Reshaping a minibinder against a Streptomyces DUF4232 protein

A phenylalanine on a loop is the landmark of this binding site on a DUF4232 domain-containing protein from Streptomyces. A histidine follows it, a second loop lies nearby, and neighbouring strands add valine, leucine and proline side chains. The binder is a helical protein of 80 residues. Every structure described here, and every gain, loss or lack of change, is a computed estimate rather than a measurement.

Target sequence: MKKNTGTVLAAGALTAAALAGTVAQAQAVPAGDPTAIAACSFHDTEVTVRDLPRPVNHHLLTLTNTGTGRCIAYGAPWTTFGARQDLAGVVEDSQPQSTVVLNPGQSAYAGILLSSAEGSDGHRAANIRVALSDRDGGEQRSGHVLPALPDTWVDNTVRVTYWQSDVDDAIRY

Starting binder sequence: MDIKEVLSKRLTRFYKENKDKWEDEAEFEEGMRNHFEEILEEYEADEDEREEDEEFFEAMMEVLYLDFEDFQERRERRRR

Computed backbone of the complex, before any changes:
Amino acid sequence: MKKNTGTVLAAGALTAAALAGTVAQAQAVPAGDPTAIAACSFHDTEVTVRDLPRPVNHHLLTLTNTGTGRCIAYGAPWTTFGARQDLAGVVEDSQPQSTVVLNPGQSAYAGILLSSAEGSDGHRAANIRVALSDRDGGEQRSGHVLPALPDTWVDNTVRVTYWQSDVDDAIRY
Amino acid sequence: MDIKEVLSKRLTRFYKENKDKWEDEAEFEEGMRNHFEEILEEYEADEDEREEDEEFFEAMMEVLYLDFEDFQERRERRRR
């Protein structure tokens, strides 16, 4: 099972004035760059998985921003299948050309390549666990999700792409 | 409709909407269990698949509890 989680910032101590308490400084925007966009998080997103009729051997992860502000879909999803504890690999050539920023209602996509000719140890996966990446490329520690998984067979070569702003970039591998 | 798709979406949403109302793990578990049973009843879920639905529920609880535990810890620090 993978660890690391995103963190929900709690209000500070009694003097919360540095972060949330006043409008004199900018209306509860955390100190720092007012154009900073938060990483997409469990609380502000929804994740789904769909099988694809084309290309075969693929499922599609969709991450949708359900919050009210913009968020960045960093890195690749952290995924595990069934009772197996090993993370799916990452398709390194799938790094996006630019930052994937989601306005409210927008989605990012990641392809799941379920198996390969070089694979072994295939099994039927009952569940998929998904975690998002933080801005430093680590796994967000809390906020794992269990989207409904179609009937799925994977092997030890299962891999996922980085998040993409366009479905076509997620499924071309 | 696939019952697991309903469970995944509705249990996750219910958790997000109610986590701040629960003071401890027992309340979390009871609230989530009650909602799970409501969903199964509403969708007239097949009793022959009850064991599989329970396994999915437990997997979801394991994942959501990670978030709840972190939330409780932050809330406890704030109250001190």
């Amino acid at each position: 099972m993978k660890k690391n989680t995103g963190t929900v910032l709690a209000a500070g101590a009694l003097t919360a004035a540095a972060l949330a308490g006043t409008v004199a400084q900018a209306q509860a925007v955390p100190a720092g760059d007012p154009t900073a966009i938060a990483a997409c998080s469990f609380h502000d997103t929804e994740v789904t998985v769909r099988d694809l009729p084309r290309p075969v051997n693929h499922h599609l992860l969709t991450l949708t921003n359900t919050g009210t502000g913009r968020c960045i879909a960093y890195g690749a999803p952290w995924t595990t299948f069934g009772a197996r504890q090993d993370l799916a690999g990452v398709v390194e050539d799938s790094q996006p050309q630019s930052t994937v920023v989601l306005n409210p209602g927008q989605s990012a996509y990641a392809g799941i390549l379920l198996s390969s000719a070089e694979g072994s140890d295939g099994h039927r996966a009952a569940n998929i666990r998904v975690a998002l990446s933080d801005r430093d490329g680590g796994e967000q520690r809390s906020g794992h999700v269990l989207p409904a998984l179609p009937d799925t067979w994977v092997d030890n070569t299962v891999r996922v792409t980085y998040w993409q702003s366009d479905v076509d970039d997620a499924i071309r591998y | 409709m696939d019952i697991k798709e309903v469970l995944s979406k509705r249990l996750t949403r219910f958790y997000k909407e109610n986590k701040d109302k629960w003071e401890d793990e027992a309340e979390f578990e009871e609230g989530m269990r009650n909602h799970f049973e409501e969903i199964l009843e509403e969708y007239e879920a097949d009793e022959d698949e009850r064991e599989e639905d329970e396994e999915f529920f437990e997997a979801m609880m394991e994942v959501l509890y990670l978030d709840f535990e972190d939330f409780q810890e932050r809330r406890e620090r704030r109250r001190r």

In the starting model, binder helices 1 and 3 meet around that phenylalanine, target F42. Binder T12, Y15 and K16 approach it from helix 1, and L64 and D67 from helix 3. Binder F56, M60 and V63 rest on the target's strands. All swaps below are in the binder, and each variant is built from and compared with the best design so far.

The first variant is F56->L in helix 3, where the phenylalanine lies against target L146. Predicted affinity decreases sharply, and the swap is dropped. The binder can no longer be placed reliably on the target. Leucine is also hydrophobic, so the loss suggests that this strand surface needs the reach or breadth of the ring.

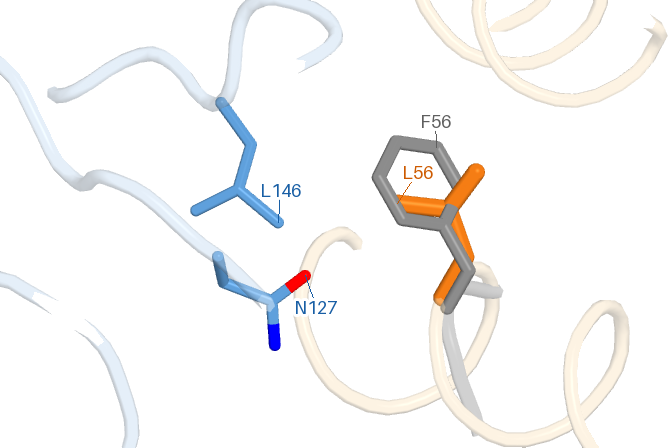
F56->L is laid onto the earlier pose near target N127 and L146, with the old side chain gray, the new one orange and target residues blue. These views use one predicted model apiece and draw its polar contacts as dashes; the discussion ignores those that don't recur across predictions.

E5->Y/K16->H changes two positions in helix 1. Binder E5 touches target A148, while K16 leans on target F42 and H43 and hydrogen bonds to the backbone of F42 and T45. Predicted affinity stays about the same, so the starting design is retained. The variant binds in a different arrangement, with Y5 hydrogen bonding to target E46. H16 contacts target F42, G143 and H144 and bonds to the H144 backbone. These new interactions may roughly repay the lost ones.

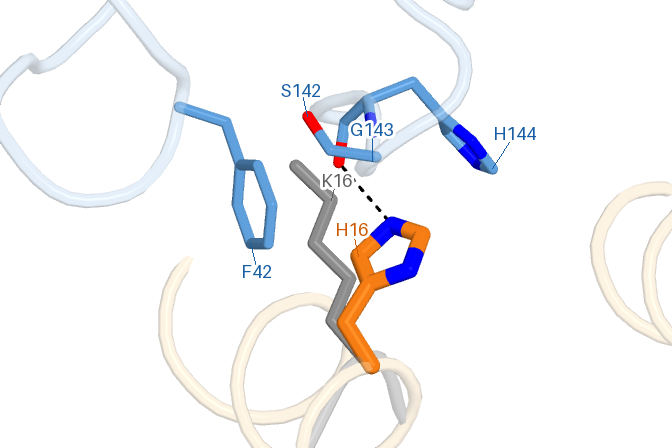
K16->H is shown with target F42, S142, G143 and H144, with the old binder laid onto the new pose.

L64->E replaces a helix 3 leucine that sits against target F42. The result is a far poorer predicted binder and is discarded. No dependable complex emerges. A likely reason is that a carboxylate is costly to strip of water, and a nonpolar ring offers it little in return.

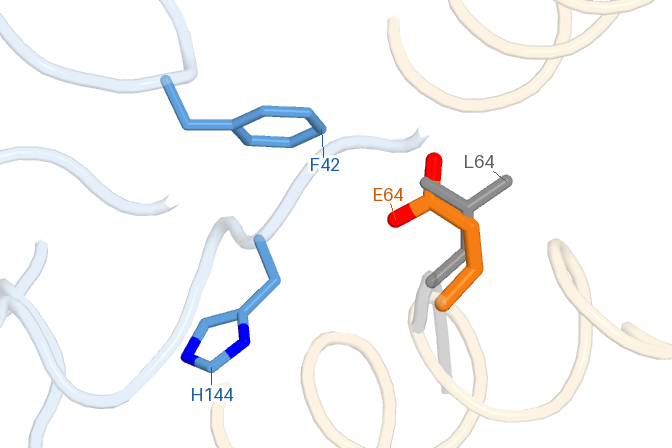
L64->E is overlaid on the earlier pose beside target F42 and H144.

K16->G removes the helix 1 side chain that lies along target F42 and H43 and reaches the backbone of F42 and T45. This is predicted to impair binding severely, so lysine stays. The model finds no convincing placement for the variant. Unlike the histidine tried earlier, glycine has nothing to lay against the loop, and its flexibility may also weaken the helix.

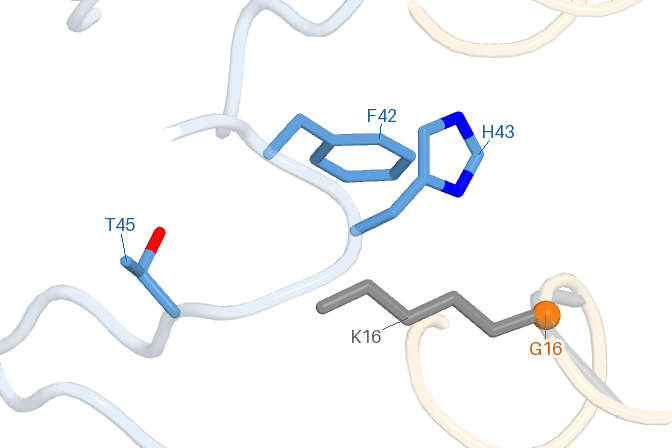
K16->G is overlaid on the earlier pose with target F42, H43 and T45.

In D67->E/R74->P, both swaps fall in helix 3. The aspartate touches target F42, and the arginine has no lasting contact with the target. Predicted affinity decreases greatly, and neither swap is kept. The binding geometry becomes uncertain. Proline can break a helix and the longer glutamate might fit badly beside the ring, but this pair cannot separate the two explanations.

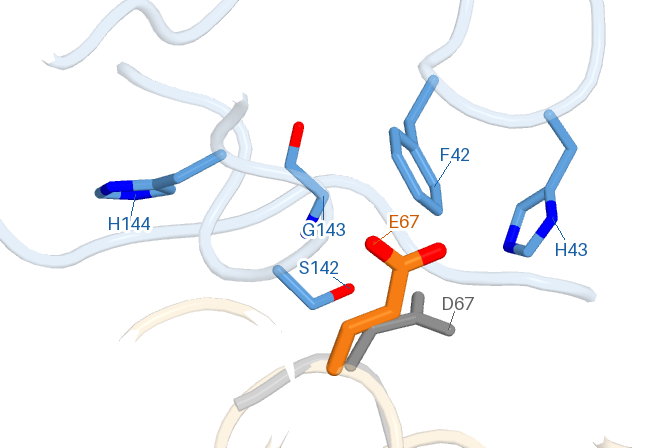
D67->E is overlaid on the earlier pose among target F42, H43, S142, G143 and H144.

E62->W puts a large aromatic side chain in place of a helix 3 glutamate that does not consistently meet the target. The variant is a better predicted binder and becomes the best design so far. W62 has no steady partner either, so its contacts do not explain the gain. The binder does adopt a different pose, in which, for example, its S8 bonds to the backbone of target V145 instead of L146.

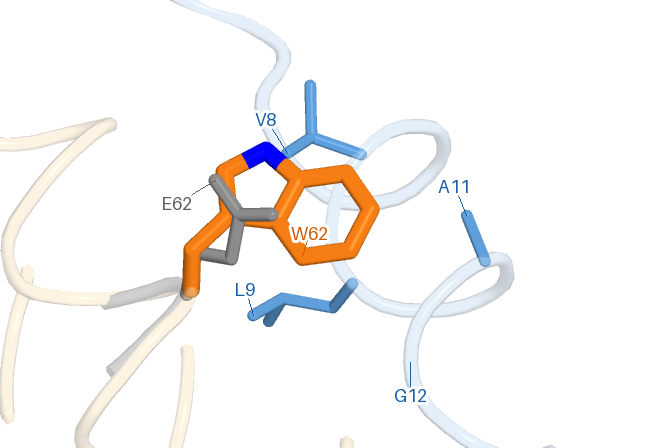
E62->W appears with target V8, L9, A11 and G12, with the old binder laid onto the new pose.

With W62 in place, E55->R/E73->K reverses two charges on helix 3, neither in regular contact with the target. Predicted binding is essentially unchanged, and the swaps are set aside. The binder moves somewhat, but both new side chains remain unengaged, which probably explains the tolerance.

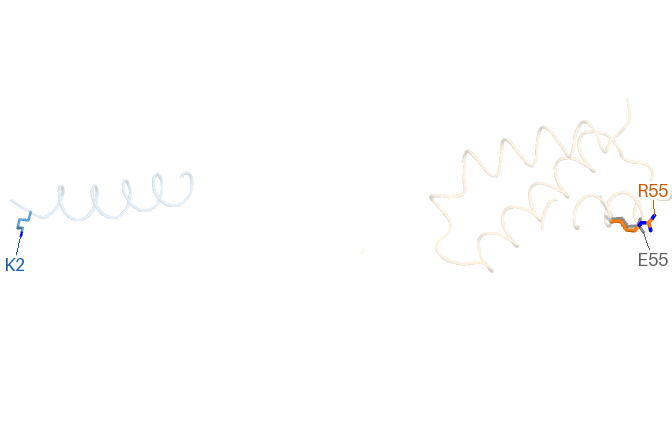
E55->R is shown with target K2.

K19->E reverses a charge on helix 1. This lysine hydrogen bonds to target H43 in the starting model but has no stable contact in the best design so far. The swap is predicted to impair binding greatly and is rejected. E19 does form a hydrogen bond to H43, within a different overall pose. That contact does not account for the loss, and it shows that an added hydrogen bond need not mean a better design.

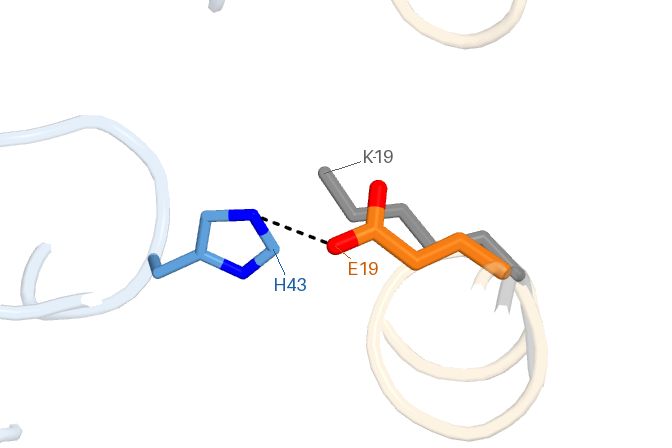
K19->E is shown beside target H43, with the old binder laid onto the new pose.

S8->M/A59->I enlarges two small residues. In helix 1, S8 hydrogen bonds to the backbone of target V145, and in helix 3, A59 only grazes target N127 and V145. This is a much poorer predicted binder, so both swaps are dropped. It has no trustworthy bound structure. Methionine cannot reproduce the serine hydroxyl's bond, and either larger side chain might crowd the strands, so the blame cannot be assigned.

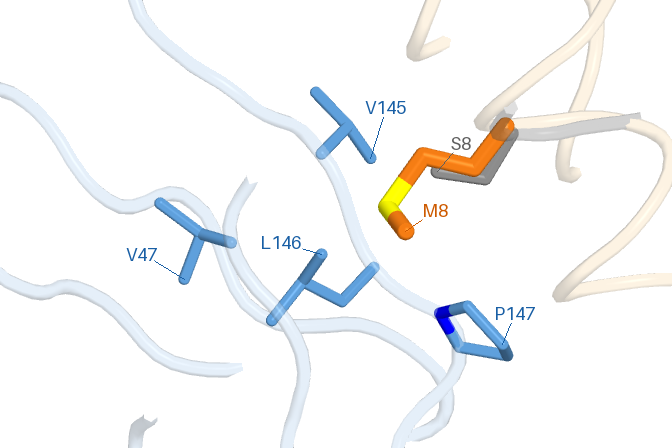
S8->M is overlaid on the earlier pose near target V47, V145, L146 and P147.

Y65->R exchanges a helix 3 tyrosine that has no persistent target partner. Predicted affinity holds about level, and tyrosine is retained. Although the pose shifts, arginine finds no partner either, suggesting that this position contributes little to the interface.

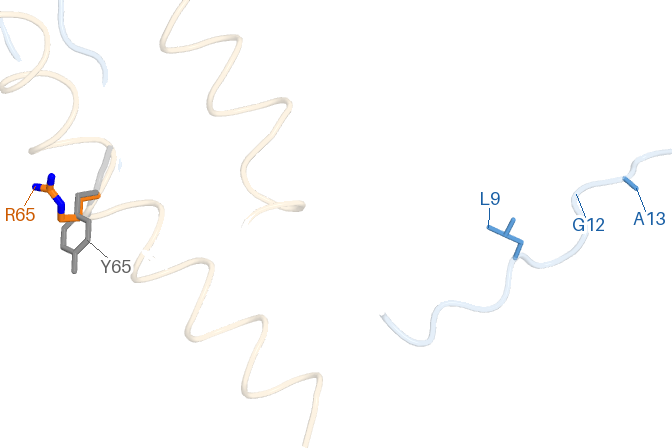
Y65->R is shown with target L9, G12 and A13.

K4->F/D67->I alters both contacting helices. Binder K4 rests on target P147, while D67 touches target F42 and S142 and hydrogen bonds to S142. A large decrease in predicted affinity follows, and the pair is discarded. F4 and I67 touch the same target residues as their predecessors, but the S142 hydrogen bond is gone. The binder also shifts, and its E69 loses a salt bridge to target R141. These missing polar links are a plausible cause, though neither swap is tested alone.

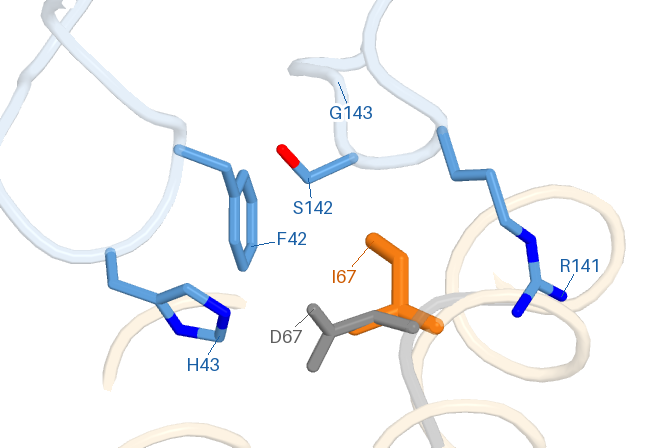
D67->I appears among target F42, H43, R141, S142 and G143, with the old binder laid onto the new pose.

E58->D/R77->K makes two charge-preserving swaps at helix 3 positions without sustained target contact. The variant is about as good a predicted binder as its parent and is not carried forward. Despite some movement of the binder, neither new residue engages the target, so there is probably little to gain or lose.

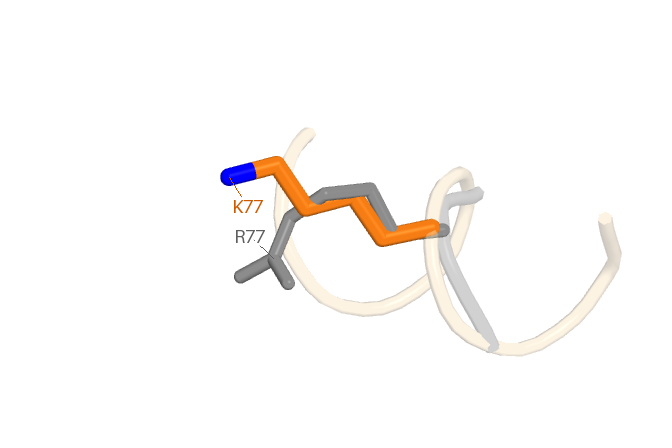
R77->K is shown with the old binder laid onto the new pose and no target residue near enough to draw.

D2->T/A59->V changes a loop aspartate with no regular target partner and the helix 3 alanine that brushes target N127 and V145. Predicted affinity increases, and both swaps join W62 in the best design so far. V59 now packs against N127 and V145, while T2 stays free. The pose adjusts, and binder D70 eases away from target R141. Valine plausibly fills a small gap, although a contribution from T2 cannot be excluded. The earlier isoleucine at position 59 may have been too large, or may have been undone by the accompanying S8->M.

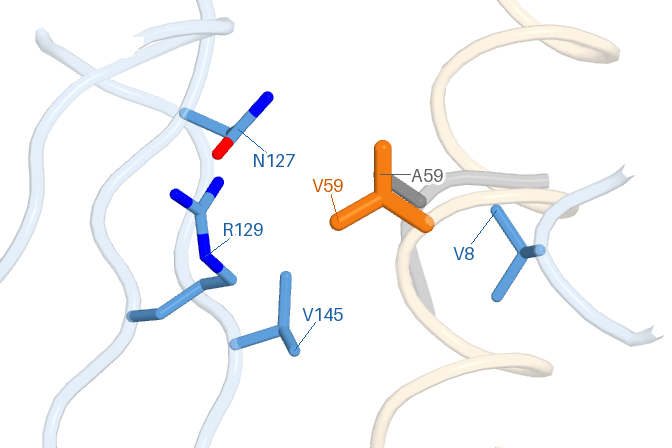
A59->V is shown with target V8, N127, R129 and V145.

E58->D now appears on its own, shortening a helix 3 glutamate that still has no steady hold on the target. There is no appreciable change in predicted binding, and glutamate stays. The aspartate is equally unengaged, in keeping with the earlier paired result.

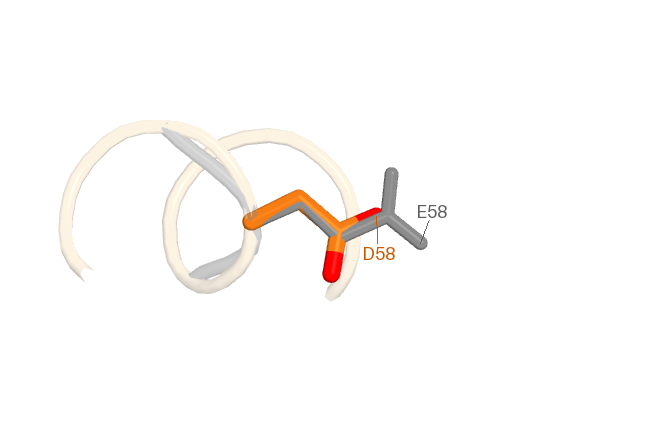
E58->D is shown with the old binder laid onto the new pose and no target residue within drawing range.

E69->Y/D70->E changes neighbours in helix 3. E69 forms the salt bridge with target R141, which D70 only just reaches. The pair is predicted to impair binding heavily and is rejected. Y69 makes no lasting contact, and E70 takes over the salt bridge as the binder shifts. Binder K4 and E5 leave target P147, with E5 moving to A148. Binder S8 switches its backbone bond from target V145 to L146, and V59 gains contact with L146. Moving the acid by one position may therefore pull the whole interface into a less favorable alignment, though the two swaps are not separated.

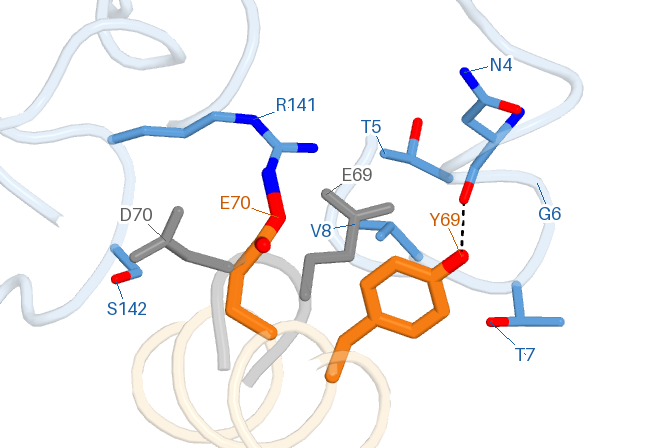
E69->Y/D70->E is shown with target R141 and S142 and the target segment from N4 to V8.

K16->L/K19->S replaces two helix 1 lysines. In the best design so far, K16 lies on target F42 and H43 and bonds to the backbone of F42, H43 and T45, while K19 again touches and hydrogen bonds to H43. The variant is a poorer predicted binder and is not kept. L16 preserves the packing without the hydrogen bonds, and S19 loses touch with the target. As the binder shifts, its V63 backbone gains a bond to target S142 and D67 loses one. The retained packing may be why this loss is milder than with glycine at position 16.

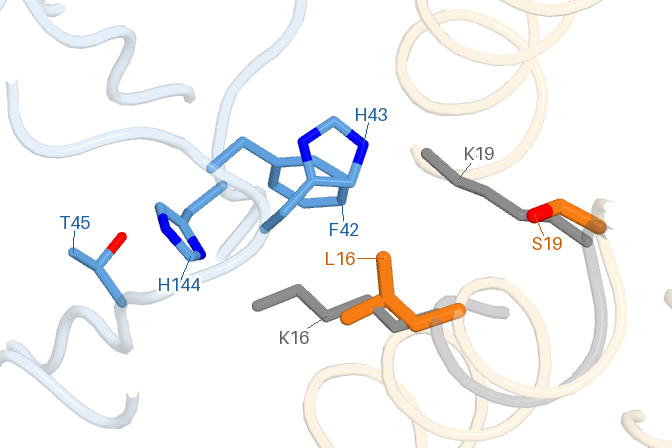
K16->L/K19->S is shown with target F42, H43, T45 and H144.

S8->F places an aromatic ring where the helix 1 serine bonds to the backbone of target V145. Predicted affinity decreases steeply, and serine remains. The model cannot settle on a credible complex. Here position 8 is changed alone, and the result agrees with the variant containing methionine: this close approach to the strand seems to need a small side chain, a hydroxyl, or both.

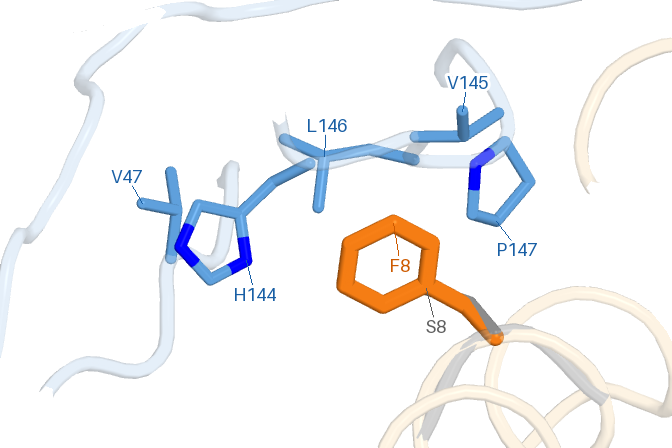
S8->F is overlaid on the earlier pose near target V47, H144, V145, L146 and P147.

The best design overall carries D2->T/A59->V/E62->W. It is a far better predicted binder than the starting design, and its interface is modelled with confidence.

Final binder sequence: MTIKEVLSKRLTRFYKENKDKWEDEAEFEEGMRNHFEEILEEYEADEDEREEDEEFFEVMMWVLYLDFEDFQERRERRRR

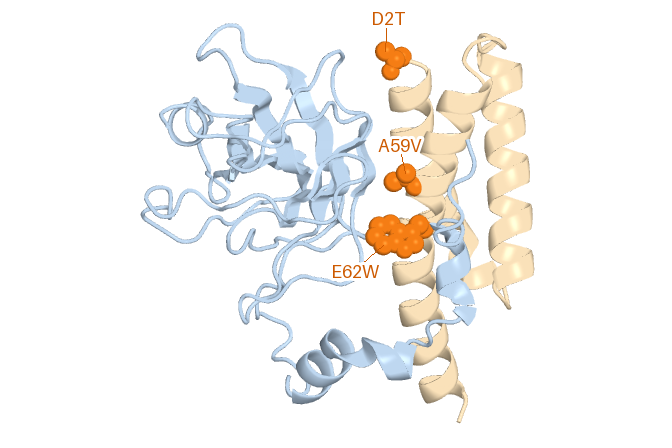
The whole final complex is shown with the target pale blue, the binder pale orange and the side chains that differ from the start as orange spheres.

The predictions favor a binder that surrounds target F42 with T12, Y15, K16, L64 and D67. Position 64 does better with leucine than with an acid. Position 16 appears to need a side chain that can lie against the loop, preferably one that also hydrogen bonds to the target backbone, and nearby position 19 prefers lysine to glutamate. Over the strands around target V145, the favored surface is hydrophobic, with a ring at binder position 56, a modest branched residue at 59, and M60 and V63 alongside. Tryptophan at 62 is favored too, for reasons its contacts do not reveal.

Polar links appear to hold this packing in alignment: binder S8 to the target V145 backbone, D67 to target S142, and E69 to target R141. The predictions argue against bulk at position 8, glycine at 16 and trimming the ring at 56 to leucine. On the weaker evidence of paired swaps, they also discourage disturbing the acids at 67 and 69 or putting proline in helix 3. The swaps tried at binder positions 55, 58, 65, 73 and 77 are tolerated but bring no predicted gain.